A 77-residue minibinder against a Flavobacteriaceae IPExxxVDY family protein

The starting design is a helical minibinder that rests its second and fourth helices against an IPExxxVDY family protein from Flavobacteriaceae. All structures and changes in binding here are predictions, not measurements.

Target, possibly one domain of the protein: MAIHRLLDDFEETEFTLIALHSHLEDYRLAYWLNKALNIRLSKAETIEIAAQKVFENFEWLNEQEDVMWNLVANTTYIQKKRRKAVFSLFEAEEQPVKGYLIPEMKKVDYFLKIDTEEMYLNISDITSKIQQIPNIITTYKVAANQLKSKTNLIF

Starting design: GNMSEKAKEAWRKFLREEIGEEELTAEKLRAMIEILEEPKGMEKALEYFRKYGVKDEEELREIHKILFMLLMEMEAQ

Folding the sequences together gives this model.
């Protein structure tokens, strides 16, 4: 369908998406990524998808190469209100609920987004360097255009 | 953000006594971060920071976070 194809072309921004599985805190991961990849991520405005779904974001605009780098958390925790506590003794505890930036990939801890239209990226070189960071469990490229939630990555 | 006031106070005391205002550089911050990231680095740093009022690893971890955030801010310029 022509309209659908046109919208897909508009949404097919030229960015690379890399998944990171790691227990590192976001600021430590950003530091190690900066060192491993020779980039300059710093804390930036959080990514908000809906009320209470706010994800940490580190960013670097490399103006010389015209490349934007983002490290974004895939999880956040939301305080869930429990409506029925008055009727039950076992409902005394609050249970935080996980929110996801990309819900179809719940096991991913972080995404590294690399947005450029003019720079060729050696993805295997990038993931190889990331894998050398202590406490990276695994890392791999993601086909972002195949994600149901891909519009959450347009920021 | 929501950093412990004790951690902020300990950090300010450290800066006054060990670094001086005019001498805090990105190079010094990187060196401090690297020391803390070494094996047992947090244990040694905790013993050192006790004289500035840091009582446990949780408070020291807040200082550790300050180091990363400051360094990244300096290098983003």
């Amino acid at each position: 369908m022509a309209i659908h194809r046109l919208l897909d072309d508009f949404e097919e921004t030229e960015f690379t998406l890399i998944a990171l599985h790691s227990h590192l805190e976001d600021y430590r991961l950003a530091y190690w990524l900066n060192k491993a990849l020779n980039i300059r991520l710093s804390k930036a405005e959080t990514i908000e998808i809906a009320a209470q779904k706010v994800f940490e974001n580190f960013e670097w605009l490399n103006e010389q190469e015209d490349v934007m780098w983002n490290l974004v958390a895939n999880t956040t925790y939301i305080q869930k209100k429990r409506r029925k506590a008055v009727f039950s003794l076992f409902e005394a505890e609050e249970q935080p609920v996980k929110g996801y930036l990309i819900p179809e990939m719940k096991k991913v801890d972080y995404f590294l987004k690399i947005d450029t239209e003019e720079m060729y990226l050696n993805i295997s070189d990038i993931t190889s360097k990331i894998q050398q960071i202590p406490n990276i469990i695994t890392t791999y490229k993601v086909a972002a255009n195949q994600l149901k939630s891909k519009t959450n990555l347009i920021f | 953000g929501n950093m412990s006031e004790k951690a902020k106070e300990a950090w300010r005391k450290f800066l006054r006594e060990e670094i001086g205002e005019e001498e805090l550089t990105a190079e010094k911050l990187r060196a401090m971060i690297e020391i803390l990231e070494e094996p047992k680095g947090m244990e040694k740093a905790l013993e050192y920071f006790r004289k500035y009022g840091v009582k446990d690893e949780e408070e020291l971890r807040e200082i550790h976070k300050i180091l990363f955030m400051l360094l990244m801010e300096m290098e983003a310029q």

On the binder's fourth helix, K65, F68 and L71 lie against the target's Y27 and Y31, while M69 and M72 reach toward its K43 and F58. On the second helix, I33 touches target Y31, and E34 and E37 form salt bridges with target K35 and R28. Every change below is made to the binder's baseline, the best design so far.

The first design combines I33→K, P39→D and M72→N. I33 touches target Y31, P39 sits in a loop without a steady contact, and M72 lies against target Y27, A30, S42 and F58. This variant should bind less tightly than the baseline. It has no reliable pose, plausibly because two hydrophobic contact residues become polar at once.

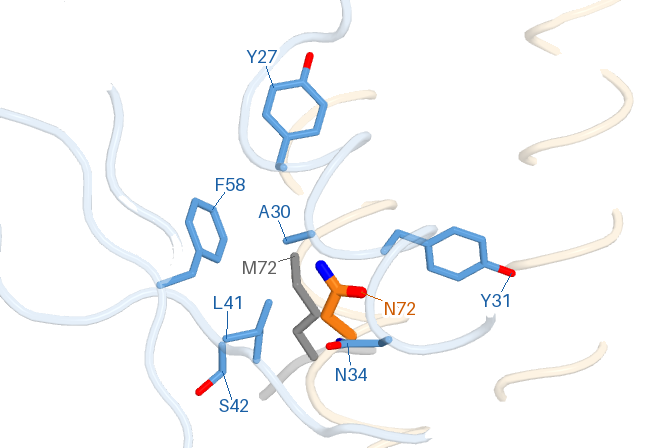
M72→N beside target Y27, A30, S42 and F58, with the old side chain gray, the new one orange and the target blue. Throughout, dashed lines are the polar contacts of just the one model drawn; the text counts only contacts that most of the models share.

Next come E34→Q and E75→R. E34 pairs with target K35, and E75 only grazes target R40. The predicted takeaway is that binding deteriorates. The binder's placement becomes uncertain. Both changes make it more positive near basic target residues, but their effects cannot be separated.

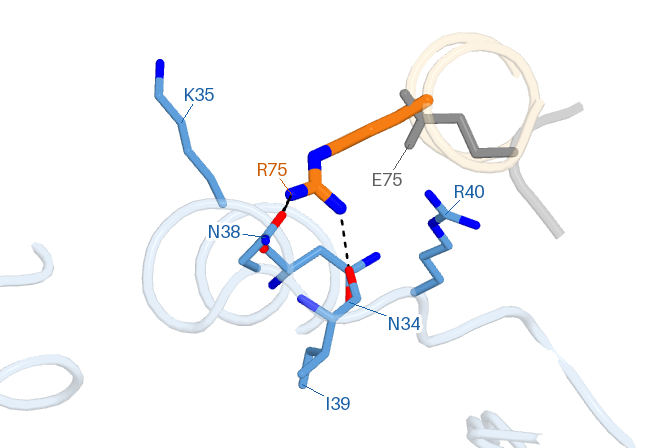
E75→R with target N34, K35 and R40.

Another design makes L36→R, K65→R and F68→Y. L36 has no lasting contact, K65 leans on target Y27, and F68 lies across target Y27, R28 and Y31. Computed against the baseline, the outcome is strongly positive, and all three changes carry forward. R36 forms a salt bridge with target E25 and rests against R28 despite their like charges, while R65 and Y68 keep their predecessors' partners. Binder E37 gains a hydrogen bond to target W32, and binder M69 reaches target F58. Arginine's flat end and tyrosine's polar-tipped ring may suit this aromatic, partly charged surface, though no single change can take the credit.

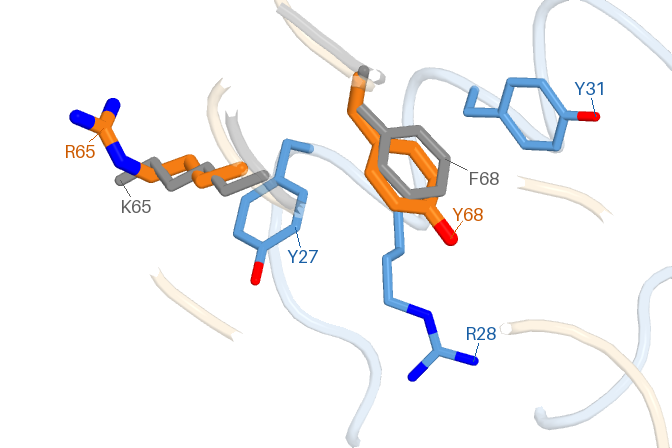
F68→Y and K65→R with target Y27, R28 and Y31.

E34→D shortens an acid that, in this baseline, hydrogen-bonds to target Y31 and pairs with K35. The variant is thought to be better able to bind, and it becomes the baseline. D34 gives up both interactions and merely brushes Y31, so the contacts do not explain the gain.

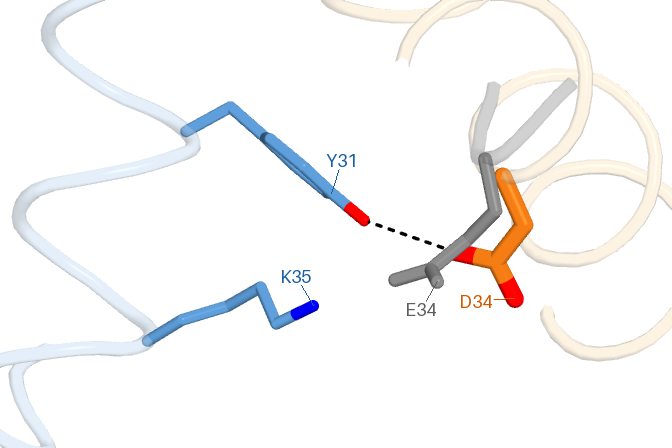
E34→D with target Y31 and K35.

M69→Y, E75→W and A76→T all enlarge side chains on the fourth helix. M69 rests on target K43 and F58, E75 skims R40, and A76 skims R40 and S42. Weaker binding is computed for the set. Y69 adds target Y27 to its partners, W75 settles against R40, and T76 only brushes S42. The added contacts bring no benefit and do not reveal which change is costly.

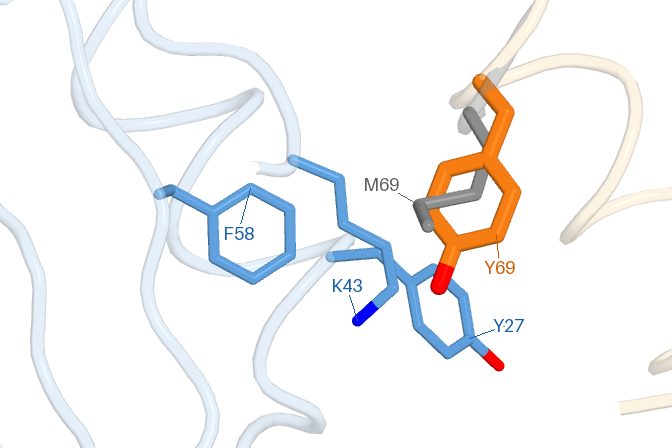
M69→Y with target Y27, K43 and F58.

R36→E and R65→I replace two arginines. R36 now lies against target R28 without its earlier salt bridge, and R65 lies against target Y27. The pair is predicted to be strongly unfavorable. No dependable pose emerges. An acid at 36 might be repelled by target E25, or branched isoleucine might cover Y27 poorly.

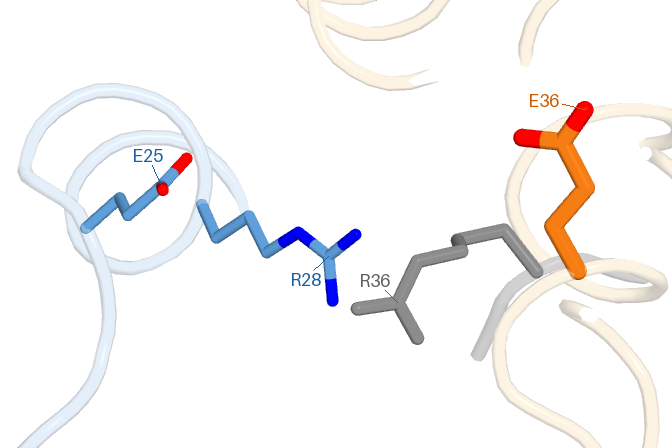
R36→E with target E25 and R28.

E75→R is then tried alone, at a position that hardly meets target R40. This variant should bind far less tightly than the baseline. R75 makes a hydrogen bond involving the backbone with R40, but replacing an acid with a positive charge near that arginine probably costs more than the bond returns.

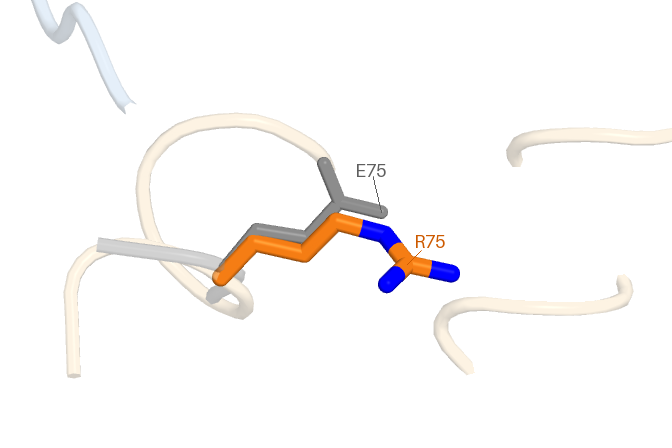
E75→R, with no target residue close enough to be drawn.

The next design carries R36→L, M69→E and M72→N. R36 touches target R28, and the two methionines between them cover target Y27, A30, S42, K43 and F58. The takeaway from the prediction is that binding deteriorates sharply. The binder finds no clear placement. Small polar or charged side chains probably cover the surface around F58 poorly, although the change at 36 may contribute.

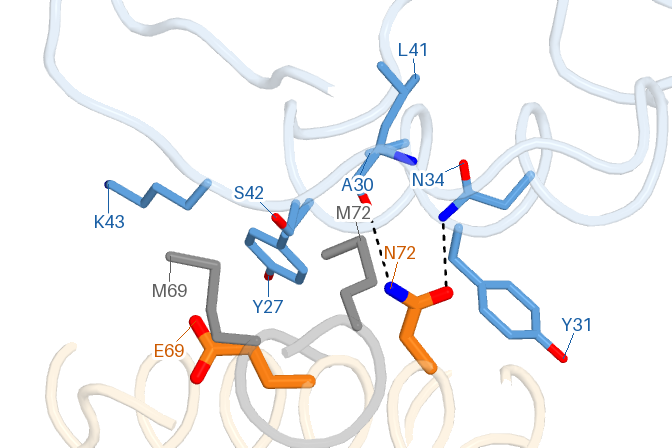
M72→N and M69→E with target Y27, A30, S42 and K43.

D34→E, R65→A and Y68→L come together. D34 brushes target Y31, R65 rests on Y27, and Y68 spans Y27, R28 and Y31. Against the baseline, the computed outcome is strongly negative. The pose is unresolved. The design undoes the helpful change at 34 and likely leaves the target's tyrosines with too little to lean on.

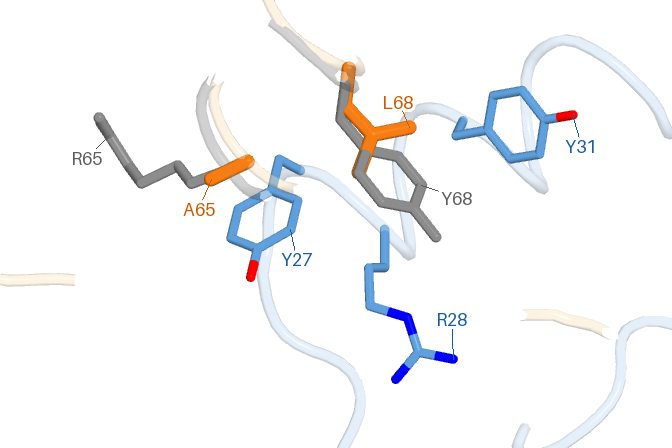
Y68→L and R65→A with target Y27, R28 and Y31.

Another set is E37→F, L71→V and A76→S. E37 pairs with target R28 and both hydrogen-bonds to and rests on W32. L71 touches target Y31, and A76 skims R40 and S42. The variant is thought to be much less able to bind. F37 and S76 hold no steady contact, and binder R36 leaves target R28, although V71 still meets Y31 and binder H64 gains a hydrogen bond to target Y27. Losing the acid's polar interactions is a likely cause.

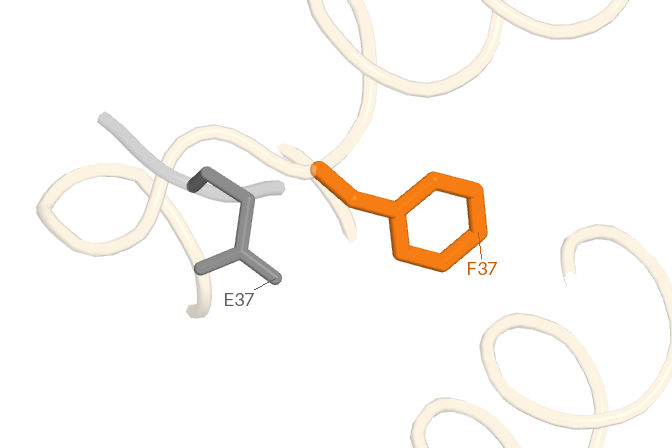
E37→F with the old binder laid onto the new pose and no target residue close enough to be drawn.

E37→Q alone keeps the length of the side chain that meets target R28 and W32 but removes its charge. Much weaker binding is computed, and no trustworthy pose remains. Since glutamine can still form hydrogen bonds, the negative charge facing R28 appears to be what matters.

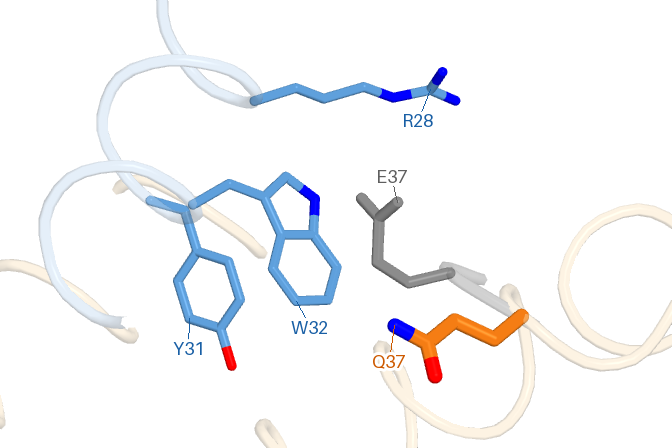
E37→Q with target R28, Y31 and W32.

D34→Q, E37→A and Y68→M alter a light touch on target Y31, the acid facing R28 and W32, and the ring across Y27, R28 and Y31. Together they are predicted to be highly unfavorable. The binder again lacks a settled position. Removing the charge at 37 could be enough, so this says little about the other two changes.

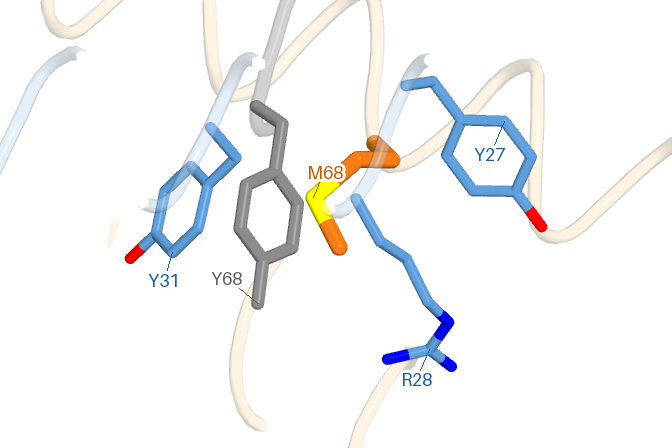
Y68→M with target Y27, R28 and Y31.

R36→M and E75→A remove the charges that lie beside target R28 and R40. This variant should bind about as well as the baseline, which stays in place. M36 has no steady partner, and A75 still grazes R40. Binder I33 loses target Y31, E37 shifts from target W32 to lie against R28, and binder H64 hydrogen-bonds to target Y27. Neither original charge seems essential, at least when both go together.

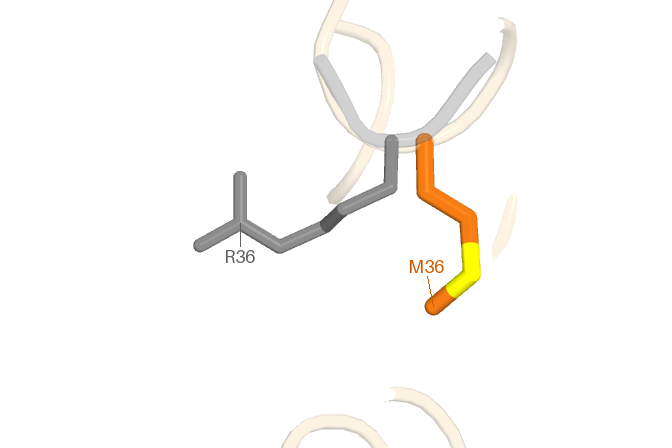
R36→M with the old binder laid onto the new pose and no target residue close enough to be drawn.

E58→R, R65→S and Y68→F follow. Binder E58 has no regular contact, R65 rests on target Y27, and Y68 covers Y27, R28 and Y31. The predicted takeaway is a steep decline in binding. No pose is convincing. Serine is probably too short to cover Y27, but the lost hydroxyl at 68 or the reversed charge at 58 could also matter.

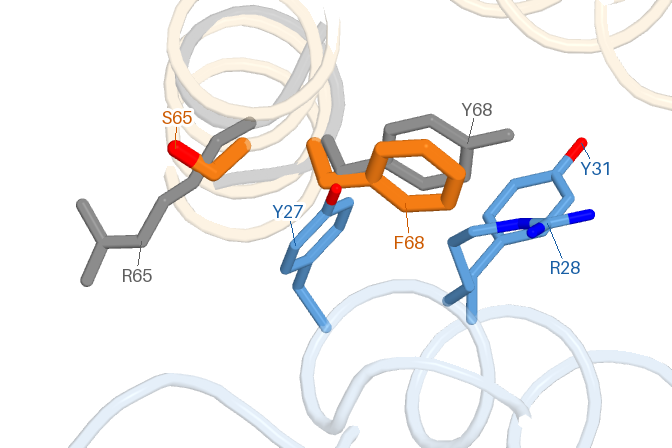
Y68→F and R65→S with target Y27, R28 and Y31.

L71→I moves the branch point of a side chain that touches target Y31. Computed against the baseline, the outcome is negative. I71 still meets Y31, but binder R36 no longer rests on target R28. Branching next to the backbone, as in the earlier valine, may suit this helix position less well.

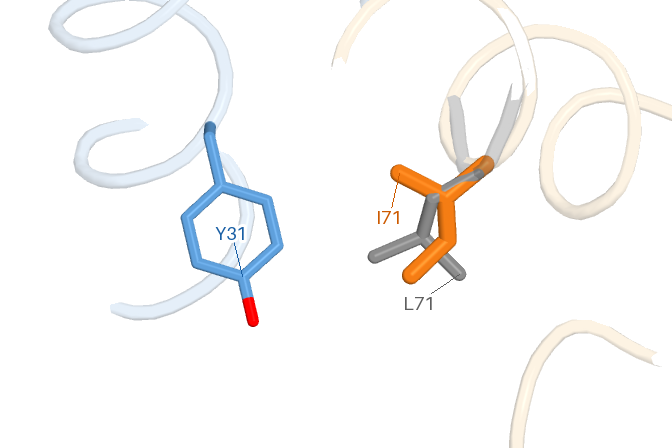
L71→I with target Y31.

M69→Y is now paired with M72→L. M69 lies on target K43 and F58, and M72 on Y27, A30, S42 and F58. The variant is thought to be better able to bind, and both changes enter the baseline. Y69 adds target Y27, while L72 trades Y27 and A30 for Y31 and keeps S42 and F58. The ring and the compact leucine may share this surface well. Y69 also appeared in a design predicted to bind less well, so its value may depend on the changes that accompany it.

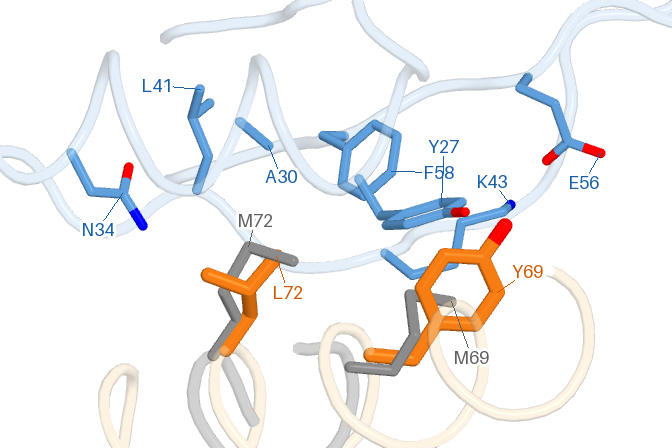
M72→L and M69→Y with target Y27, A30, K43 and F58.

R36→N and L72→F replace the arginine against target R28 and the leucine against target Y31, S42 and F58. Far weaker binding is computed. The variant cannot be placed with confidence. Phenylalanine may be too bulky beside binder Y69, and asparagine tends to weaken helices, so either could be responsible.

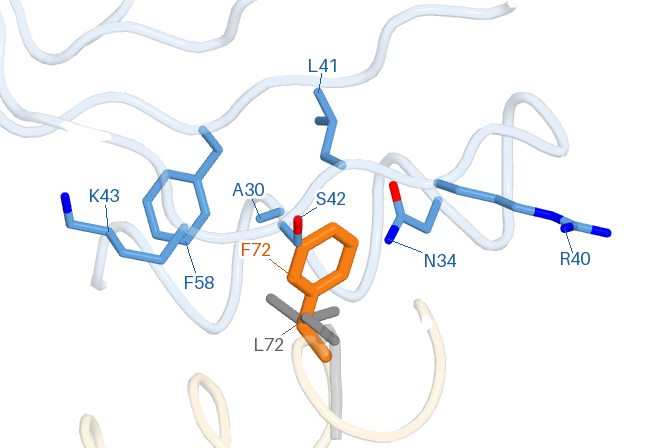
L72→F with target A30, S42 and F58, the variant laid onto the earlier design's pose.

The best design overall carries E34→D, L36→R, K65→R, F68→Y, M69→Y and M72→L. Its modelled interface is confident, and it is predicted to bind far better than the start.

Final design: GNMSEKAKEAWRKFLREEIGEEELTAEKLRAMIDIREEPKGMEKALEYFRKYGVKDEEELREIHRILYYLLLEMEAQ

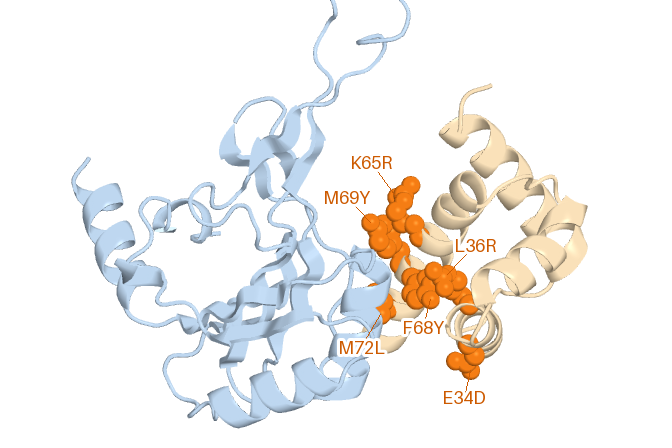
The whole final complex, with the target pale blue, the binder pale orange and the side chains that differ from the start as orange spheres.

The predictions favor a binder that covers the target's Y27, Y31 and F58 and presents an acid to its R28 and W32. The clearest requirement is glutamate at binder position 37. Leucine is preferred at 71, where it joins I33 against target Y31, and aspartate is preferred to glutamate at 34. Long R65 and aromatic Y68 cover the target's tyrosines, while Y69 and L72 extend the interface to its K43, S42 and F58, though these four are supported only in combinations. Position 36 seems to accept methionine as well as arginine.

The predictions argue against neutralizing 37, placing arginine at 75 or putting isoleucine at 71. Less directly, they discourage short side chains at 65, losing the ring at 68, an acid at 69, and polar or bulky residues at 72.